The target is RimM, a ribosome maturation factor from Chromatiales. The site poses a mixed chemical problem: its strands and loops set hydrophobic side chains beside both acidic and basic ones, so a binder has to cover greasy surface while accommodating the charges around it. Every structure and outcome described here is computed, and none has been measured.

Target sequence: MTDERRVVLGRVGGLYGVRGWVKLWSFTDPLENLLDYAELELNRDGRWEKVRMAEGRRQNEALVARFEGCSDRDQAARFVGAELAVERDRLPAPAEGEYYWADLVGLRVITTEGVELGVVENMMATGANDVMVVKGERERLLPFLPGRYVNEVDLAGGRIVVDWDPDF

Starting design, an 85-residue minibinder: MRRFEDREDAIEDLDRAIEALERALEGNADDMREKIREIRAERDHPAVFTAEFLIELLARDPDEDARRKARAGLRRLRKRRRRLQ

Modelled complex:
């Protein structure tokens, strides 16, 4: 059903100019997708508040943006370091065969032979592959490679089926 | 791809994974990152993946937690290797 979990999509880096603009570090792919969210939640000092994107554009490997009501450096400074998030159900459908990490956390992991390995506790990147950290009788590290080690991702059924030797 | 079906291939993969992980624990993690990635490009045995991940942890931050995880992984690889003897 509706998933109200927050998914962090970026972070306010530093100030940009003197007219209330900030630099954003986007975690979306492509980076500009962060700017498609007119309304976001912003975490400042452990408190979430709603903000609206007034303007934004790509600047090299980062984004620059201005929130509504923010027109000078003093106002912008309050946002520096803040996380930017949306509720999960606002994320676009992923491309076929792709998955948000947030959707994989919590799924049960079962081998093709029927052995339960545990639950995805979190996801990690290693430069080469995404890795599932699976918590069961012990911690296991499995490559998240659909079509190779991962035979099925059943989000509705809450499980991932893997072709993996339980001893590893 | 068929893993664990050829005993000689499994032995080779385990031996290479074990050696790389041992050298990474000895302080050569950066060198072993490249070596294990090259092996993994041609071999997909879980032992090679396991070694690659643990070597990455050691290369990025060789703190006590990373070392403990790597040693536990090494013990599991060695245990499996002994079963094939």
């Amino acid at each position: 059903m509706t998933d109200e979990r927050r998914v962090v999509l970026g972070r306010v880096g530093g100030l940009y100019g003197v007219r209330g603009w900030v630099k954003l570090w986007s975690f979306t792919d492509p980076l500009e997708n962060l700017l498609d969210y007119a309304e976001l939640e912003l975490n400042r000092d452990g408190r979430w508040e709603k903000v609206r994107m007034a303007e934004g554009r790509r600047q090299n490997e980062a984004l620059v943006a201005r929130f509504e009501g923010c027109s000078d450096r003093d106002q912008a400074a309050r946002f520096v370091g803040a996380e930017l998030a949306v509720e999960r159900d606002r994320l676009p459908a992923p491309a076929e065969g792709e998955y948000y990490w947030a959707d994989l956390v919590g799924l049960r992991v079962i081998t093709t032979e029927g052995v339960e390995l545990g639950v995805v506790e979190n996801m990690m990147a290693t430069g080469a592959n995404d890795v599932m950290v699976v918590k069961g009788e012990r911690e296991r590290l499995l490559p998240f490679l659909p079509g190779r080690y991962v035979n099925e991702v059943d989000l509705a059924g809450g499980r991932i089926v893997v072709d993996w030797d339980p001893d590893f | 791809m068929r893993r664990f079906e050829d005993r000689e291939d499994a032995i080779e993969d385990l031996d290479r994974a074990i050696e790389a992980l041992e050298r990474a624990l000895e302080g050569n993690a950066d060198d072993m990152r490249e070596k294990i990635r090259e092996i993994r490009a041609e071999r997909d045995h879980p032992a090679v993946f396991t070694a690659e991940f643990l070597i990455e942890l050691l290369a990025r931050d060789p703190d006590e937690d990373a070392r403990r995880k790597a040693r536990a992984g090494l013990r599991r690889l060695r245990k499996r290797r002994r079963r094939l003897q």

Each mutant is made from the current lead, the best design so far, and compared with it. Mutations are always in the binder, and every residue numbered above 85 belongs to the target.

## Mutant 1

Problem: Would swapping the starting design for the R76W mutant improve our hit against the target?

Solution: No, a predicted setback. R76, on binder helix 4, lies against target R138 despite their like charges. Tryptophan removes that apparent clash, yet the mutant has no reliable docked arrangement, so contacts cannot tell us why it fails. R76 stays.

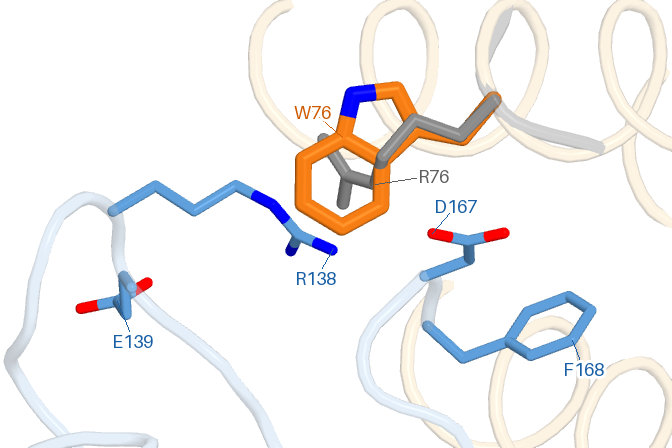
R76W overlaid on the starting pose near target R138, E139, D167 and F168, with the old side chain gray, the new one orange and target residues blue. The close-ups each come from a single predicted structure, whose polar contacts are dashed; the text follows the consensus of the predictions, so the two can differ.

## Mutant 2

Problem: Would K69N help or hurt the interaction with the target?

Solution: It is predicted to hurt. K69, also on helix 4, forms a salt bridge with target E139. With the shorter, neutral asparagine, the binder cannot be placed with confidence, suggesting that this charge pair helps anchor it. K69 stays.

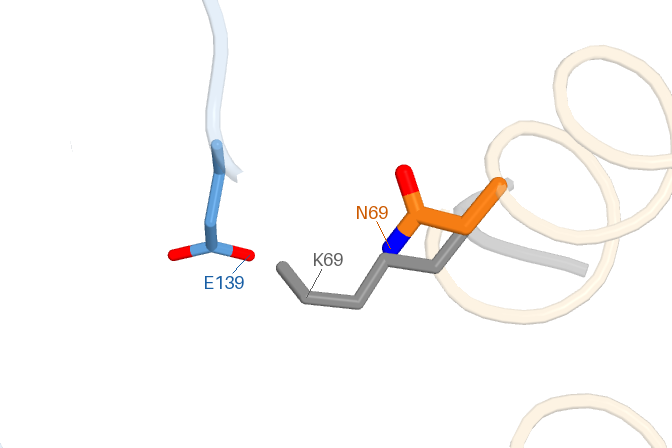
K69N beside target E139.

## Mutant 3

Problem: What does F4H/F53Y do to complex formation?

Solution: Complex formation is predicted to be disfavoured. Loop residue F4 has no lasting target contact, while F53, on helix 3, rests on target T126, V131 and L141. The mutant yields no dependable pose. A hydroxyl may sit poorly on this largely nonpolar patch, though F4H could also be responsible. Neither is kept.

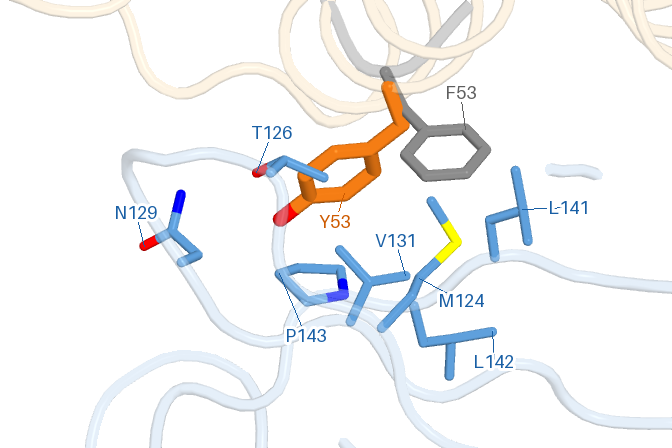
F53Y among target T126, V131, L141 and their neighbours.

## Mutant 4

Problem: Would F53I alone improve on the current lead?

Solution: Yes, a large predicted improvement. Isoleucine gives up the contact with target T126 but keeps V131 and L141. A compact, branched side chain probably fits these aliphatic strand residues better than a ring does, so fit may count for more than reach. F53I is carried forward.

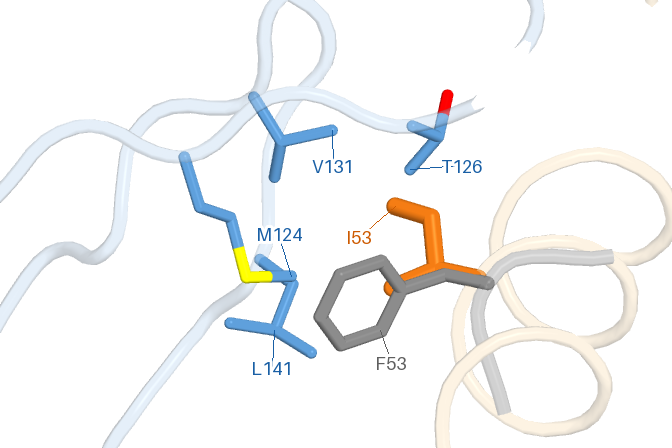
F53I with target M124, T126, V131 and L141.

## Mutant 5

Problem: Would K69H/R76W/R80Y help or hurt the interaction?

Solution: The prediction is that it hurts. On helix 4, H69 only grazes target E139, losing the salt bridge. Y80 still touches F168 but gives up arginine's bridges to D165 and D167, while W76 lies against R138 and F168. Elsewhere, binder R83 loses its bridge to D167 and R3 gains one. Rings seem a poor trade for these charge pairs, although no mutation is isolated here. The lead stands.

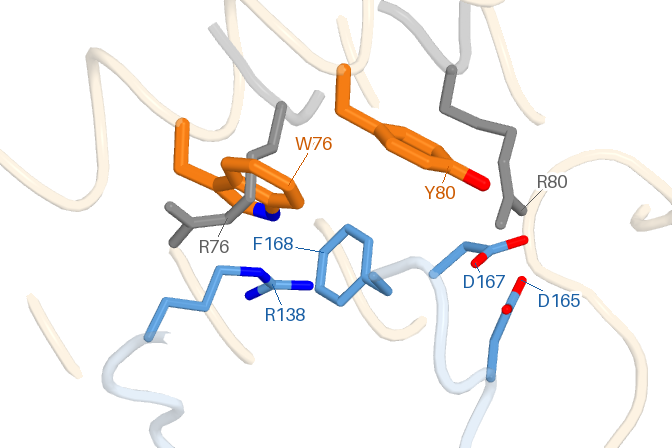
R80Y and R76W near target R138, D165, D167 and F168.

## Mutant 6

Problem: How does R40K/L57Y/R83E affect complex formation?

Solution: It is predicted to be disfavoured. K40, on helix 2, gains a hydrogen bond to target N129, which arginine hardly reached. Y57, on helix 3, adds L141 to leucine's contact with M124. On helix 4, however, R83E removes a salt bridge to D167 and brings negative charge to an acidic region. That reversal may outweigh the gains, or tyrosine may fit poorly. All three are dropped.

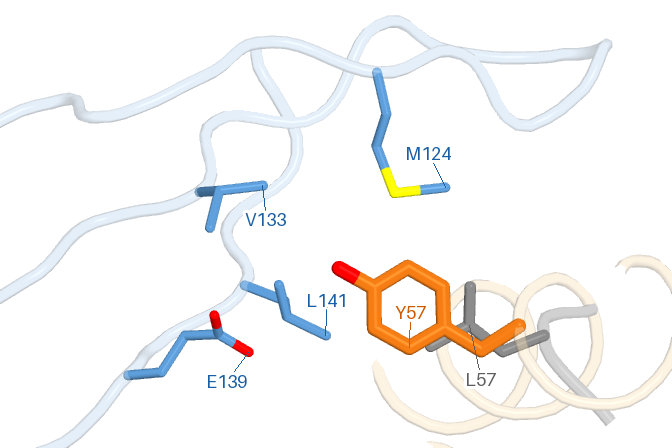
L57Y near target M124, V133, E139 and L141.

## Mutant 7

Problem: Would replacing the current lead with P46F/F49Y improve our hit?

Solution: Yes, a predicted improvement. Both positions are on helix 3. P46 touches target W164 and F168, and phenylalanine extends this to Y149 and D165. Y49 keeps P143 and trades N129 for L145, Y149 and W164, while binder I53 now reaches P143 too. The rings plausibly cover the target's aromatic cluster more fully. Credit belongs to the pair, and both are carried forward.

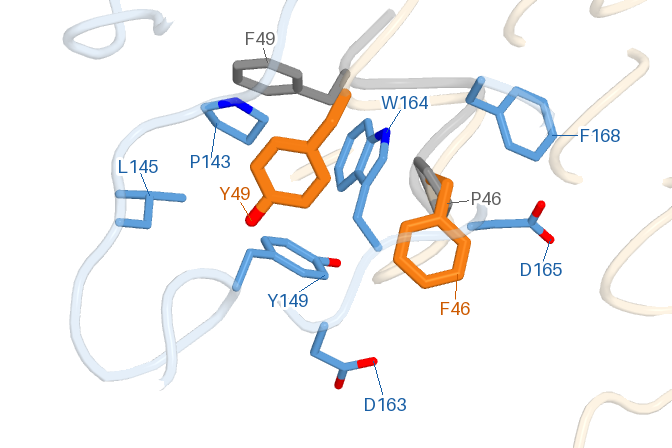
F49Y and P46F against target P143, L145, Y149, W164 and F168.

## Mutant 8

Problem: Would K69R/G73I help or hurt?

Solution: Neither, really, in the prediction. Arginine preserves lysine's salt bridge to target E139, and position 73, also on helix 4, makes no steady contact with either side chain. Target F168 gains binder R76 as a partner but loses L14, H45 and A47. These shifts may cancel, and the lead is unchanged.

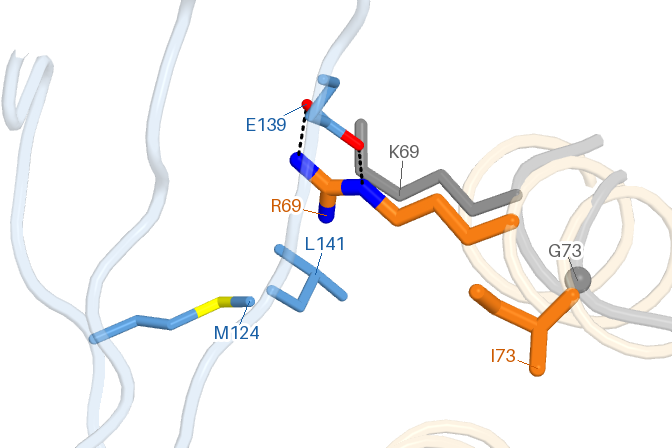
K69R and G73I, with target M124, E139 and L141.

## Mutant 9

Problem: What is the outcome of E5R for complex formation?

Solution: Complex formation is predicted to be disfavoured. Neither side chain at this loop position holds a target contact. Binder L14 slips off target F168 and Y49 off W164, but the contacts do not explain how the charge reversal acts. E5 stays.

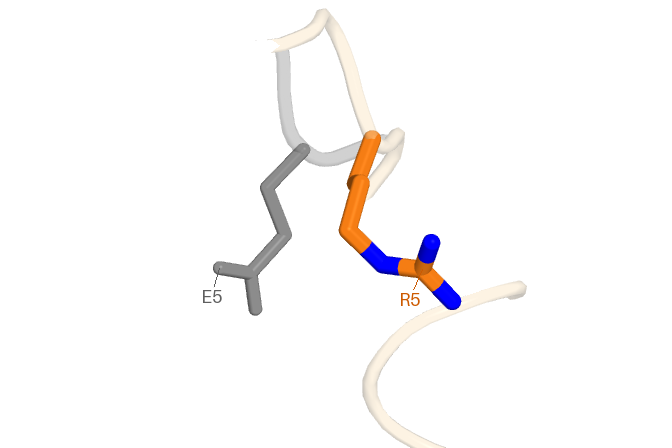
E5R, with no target residue close enough to draw.

## Mutant 10

Problem: Would Y49L/T50N be an improvement on the current lead?

Solution: No, a predicted setback. On helix 3, L49 retains target P143, Y149 and W164 but no longer reaches L145. N50 presses on F168, which threonine only brushes, while binder H45 loses that contact. Leucine may cover too little surface, or the polar amide may suit its aromatic neighbour poorly. Neither is kept.

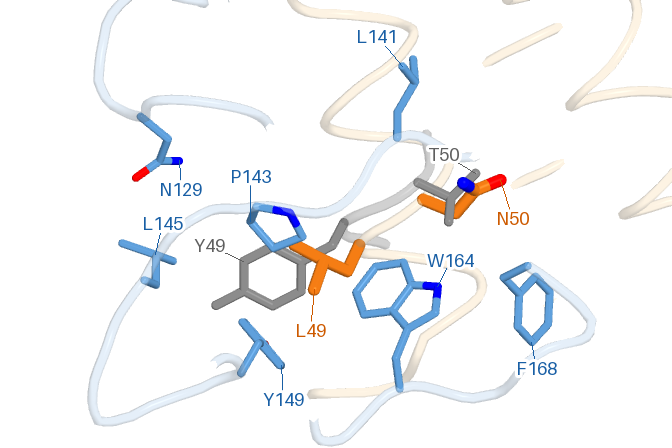
Y49L and T50N near target P143, L145, Y149, W164 and F168.

## Mutant 11

Problem: Would A20L/R60Q/K69R help or hurt the interaction?

Solution: It is predicted to help. Position 20, on helix 1, stays clear of the target. Q60, on helix 3, keeps arginine's hydrogen bond to the A125 backbone, without the charge. R69 keeps the E139 salt bridge and adds packing on L141. Binder D44 and F46 gain backbone hydrogen bonds with R148 and Y149 respectively, though some other contacts fade. Since K69R brought no gain alongside G73I, it cannot simply take the credit. All three are carried forward.

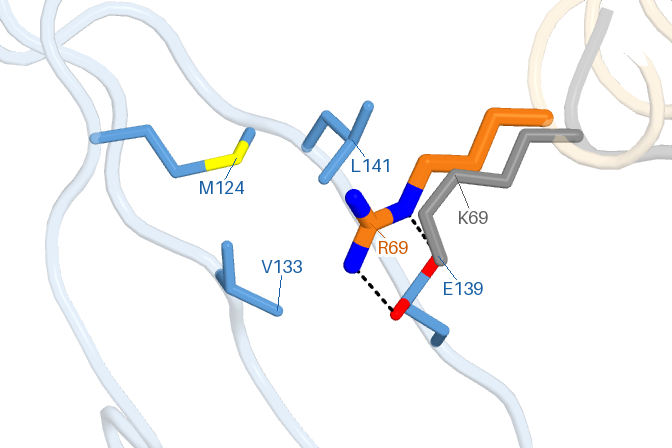
K69R with target M124, V133, E139 and L141.

## Mutant 12

Problem: How does L54A affect complex formation?

Solution: It is predicted to leave it essentially unaffected. L54, on helix 3, only skims target L141, and alanine makes no steady contact, so there is probably little to lose. The lead keeps L54.

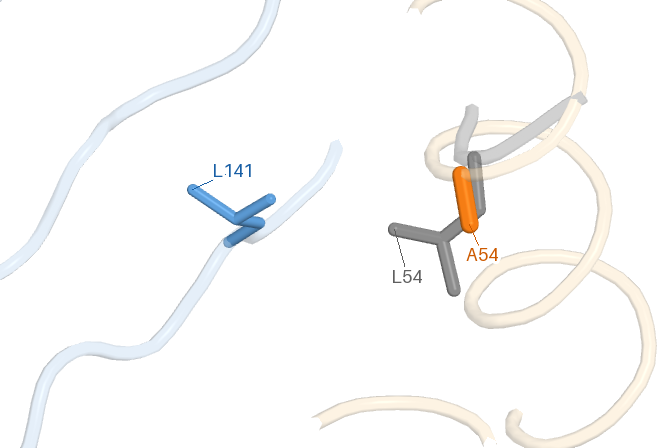
L54A beside target L141.

## Mutant 13

Problem: Would swapping the current lead for I53E/L54S/L57S improve our hit?

Solution: No, a large predicted setback. In the lead, binder I53 covers target V131, L141 and P143, and L57 covers M124. Making this face of helix 3 polar leaves no credible pose, probably because burying a carboxylate and hydroxyls against greasy strands is costly. Since L54A is tolerated, positions 53 and 57 are the likelier causes. The lead stands.

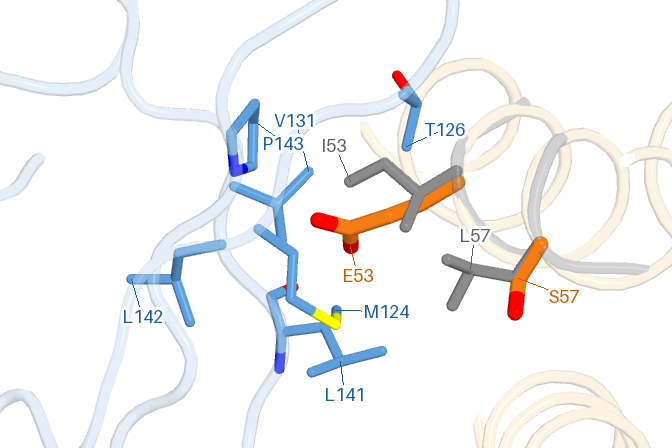
I53E and L57S overlaid on the lead's pose, near target M124, V131, L141 and P143.

## Mutant 14

Problem: Would R69N help or hurt?

Solution: It is predicted to hurt badly. Asparagine scarcely reaches target E139, losing arginine's salt bridge and its packing on L141. The neighbouring binder R68 loses its own bridge to E139 as well. Together with K69N, this suggests that position 69 needs a long, positively charged side chain. R69 stays.

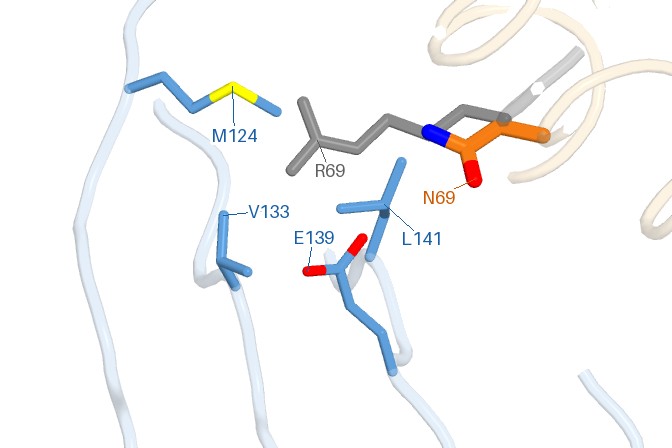
R69N near target M124, V133, E139 and L141.

## Mutant 15

Problem: What does R3P do to complex formation?

Solution: It is predicted to make no real difference. Loop residue R3 pairs with target D163 in the starting design, but has no steady contact in the current lead, and neither does proline. There seems to be nothing left to disrupt, and the lead is unchanged.

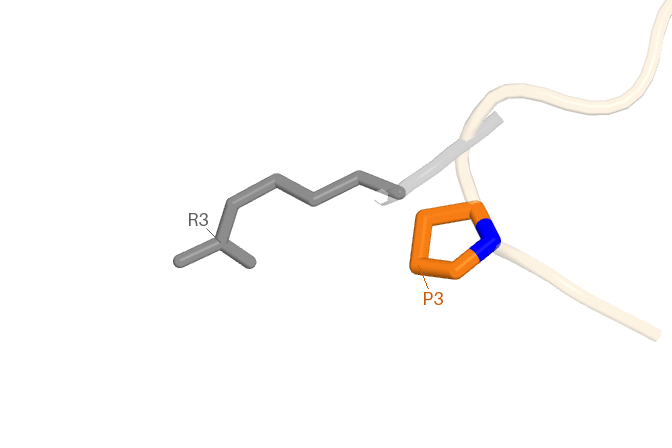
R3P, with no target residue within drawing range.

## Mutant 16

Problem: Would D9E improve on the current lead?

Solution: No, the predicted change is lateral. This helix 1 position keeps its charge and stays off the target. Binder F46 and Y49 gain some packing while D44 and F46 lose backbone hydrogen bonds, with no apparent net effect. D9 stays.

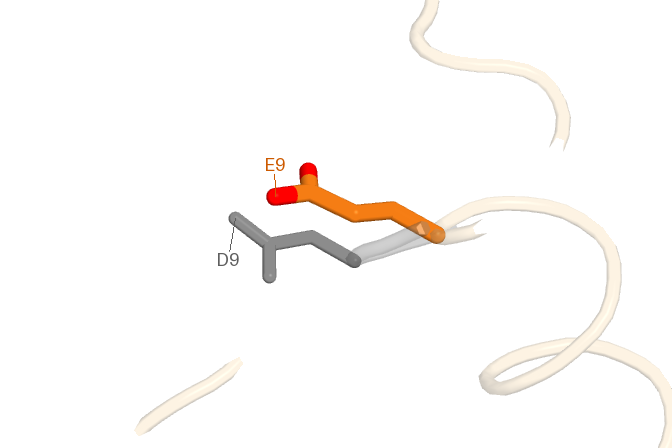
D9E, with no target residue near enough to show.

## What the target wants

The best design is mutant 11, which carries A20L/P46F/F49Y/F53I/R60Q/K69R. It is predicted to be far better than the start, with a confidently modelled interface.

Final sequence: MRRFEDREDAIEDLDRAIELLERALEGNADDMREKIREIRAERDHFAVYTAEILIELLAQDPDEDARRRARAGLRRLRKRRRRLQ

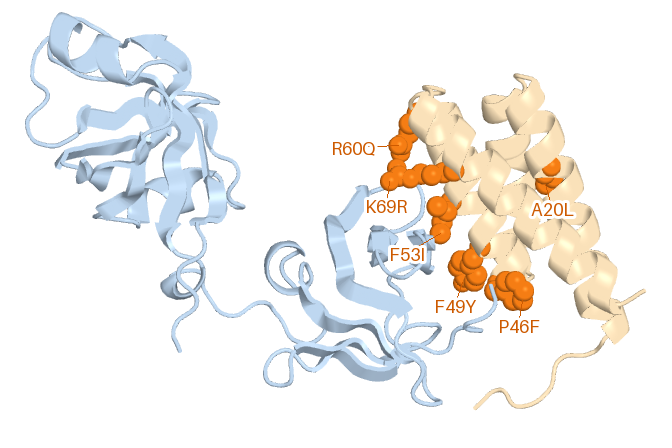
The final complex, with the target pale blue, the binder pale orange and side chains that differ from the start as orange spheres.

The predictions favor a hydrophobic face on binder helix 3. Position 53 does best with a compact, branched side chain on target V131, L141 and P143, with L57 beside it on M124. Aromatics at 46 and 49, supported as a pair, cover the patch formed by P143, L145, Y149, W164 and F168.

Around that core, they favor a long cation at binder position 69 for target E139. The final model also pairs R68 with E139, R80 with D165 and D44 with R148, and Q60 hydrogen-bonds to the A125 backbone, though these are not tested singly.

The predictions argue against making the helix 3 face polar, putting a short neutral residue at 69, or replacing R76 with tryptophan. More tentatively, they discourage removing the positive charges at 80 and 83. The substitutions tried at 3, 9 and 54 change little, but E5R warns that even a position away from the target can weaken predicted binding.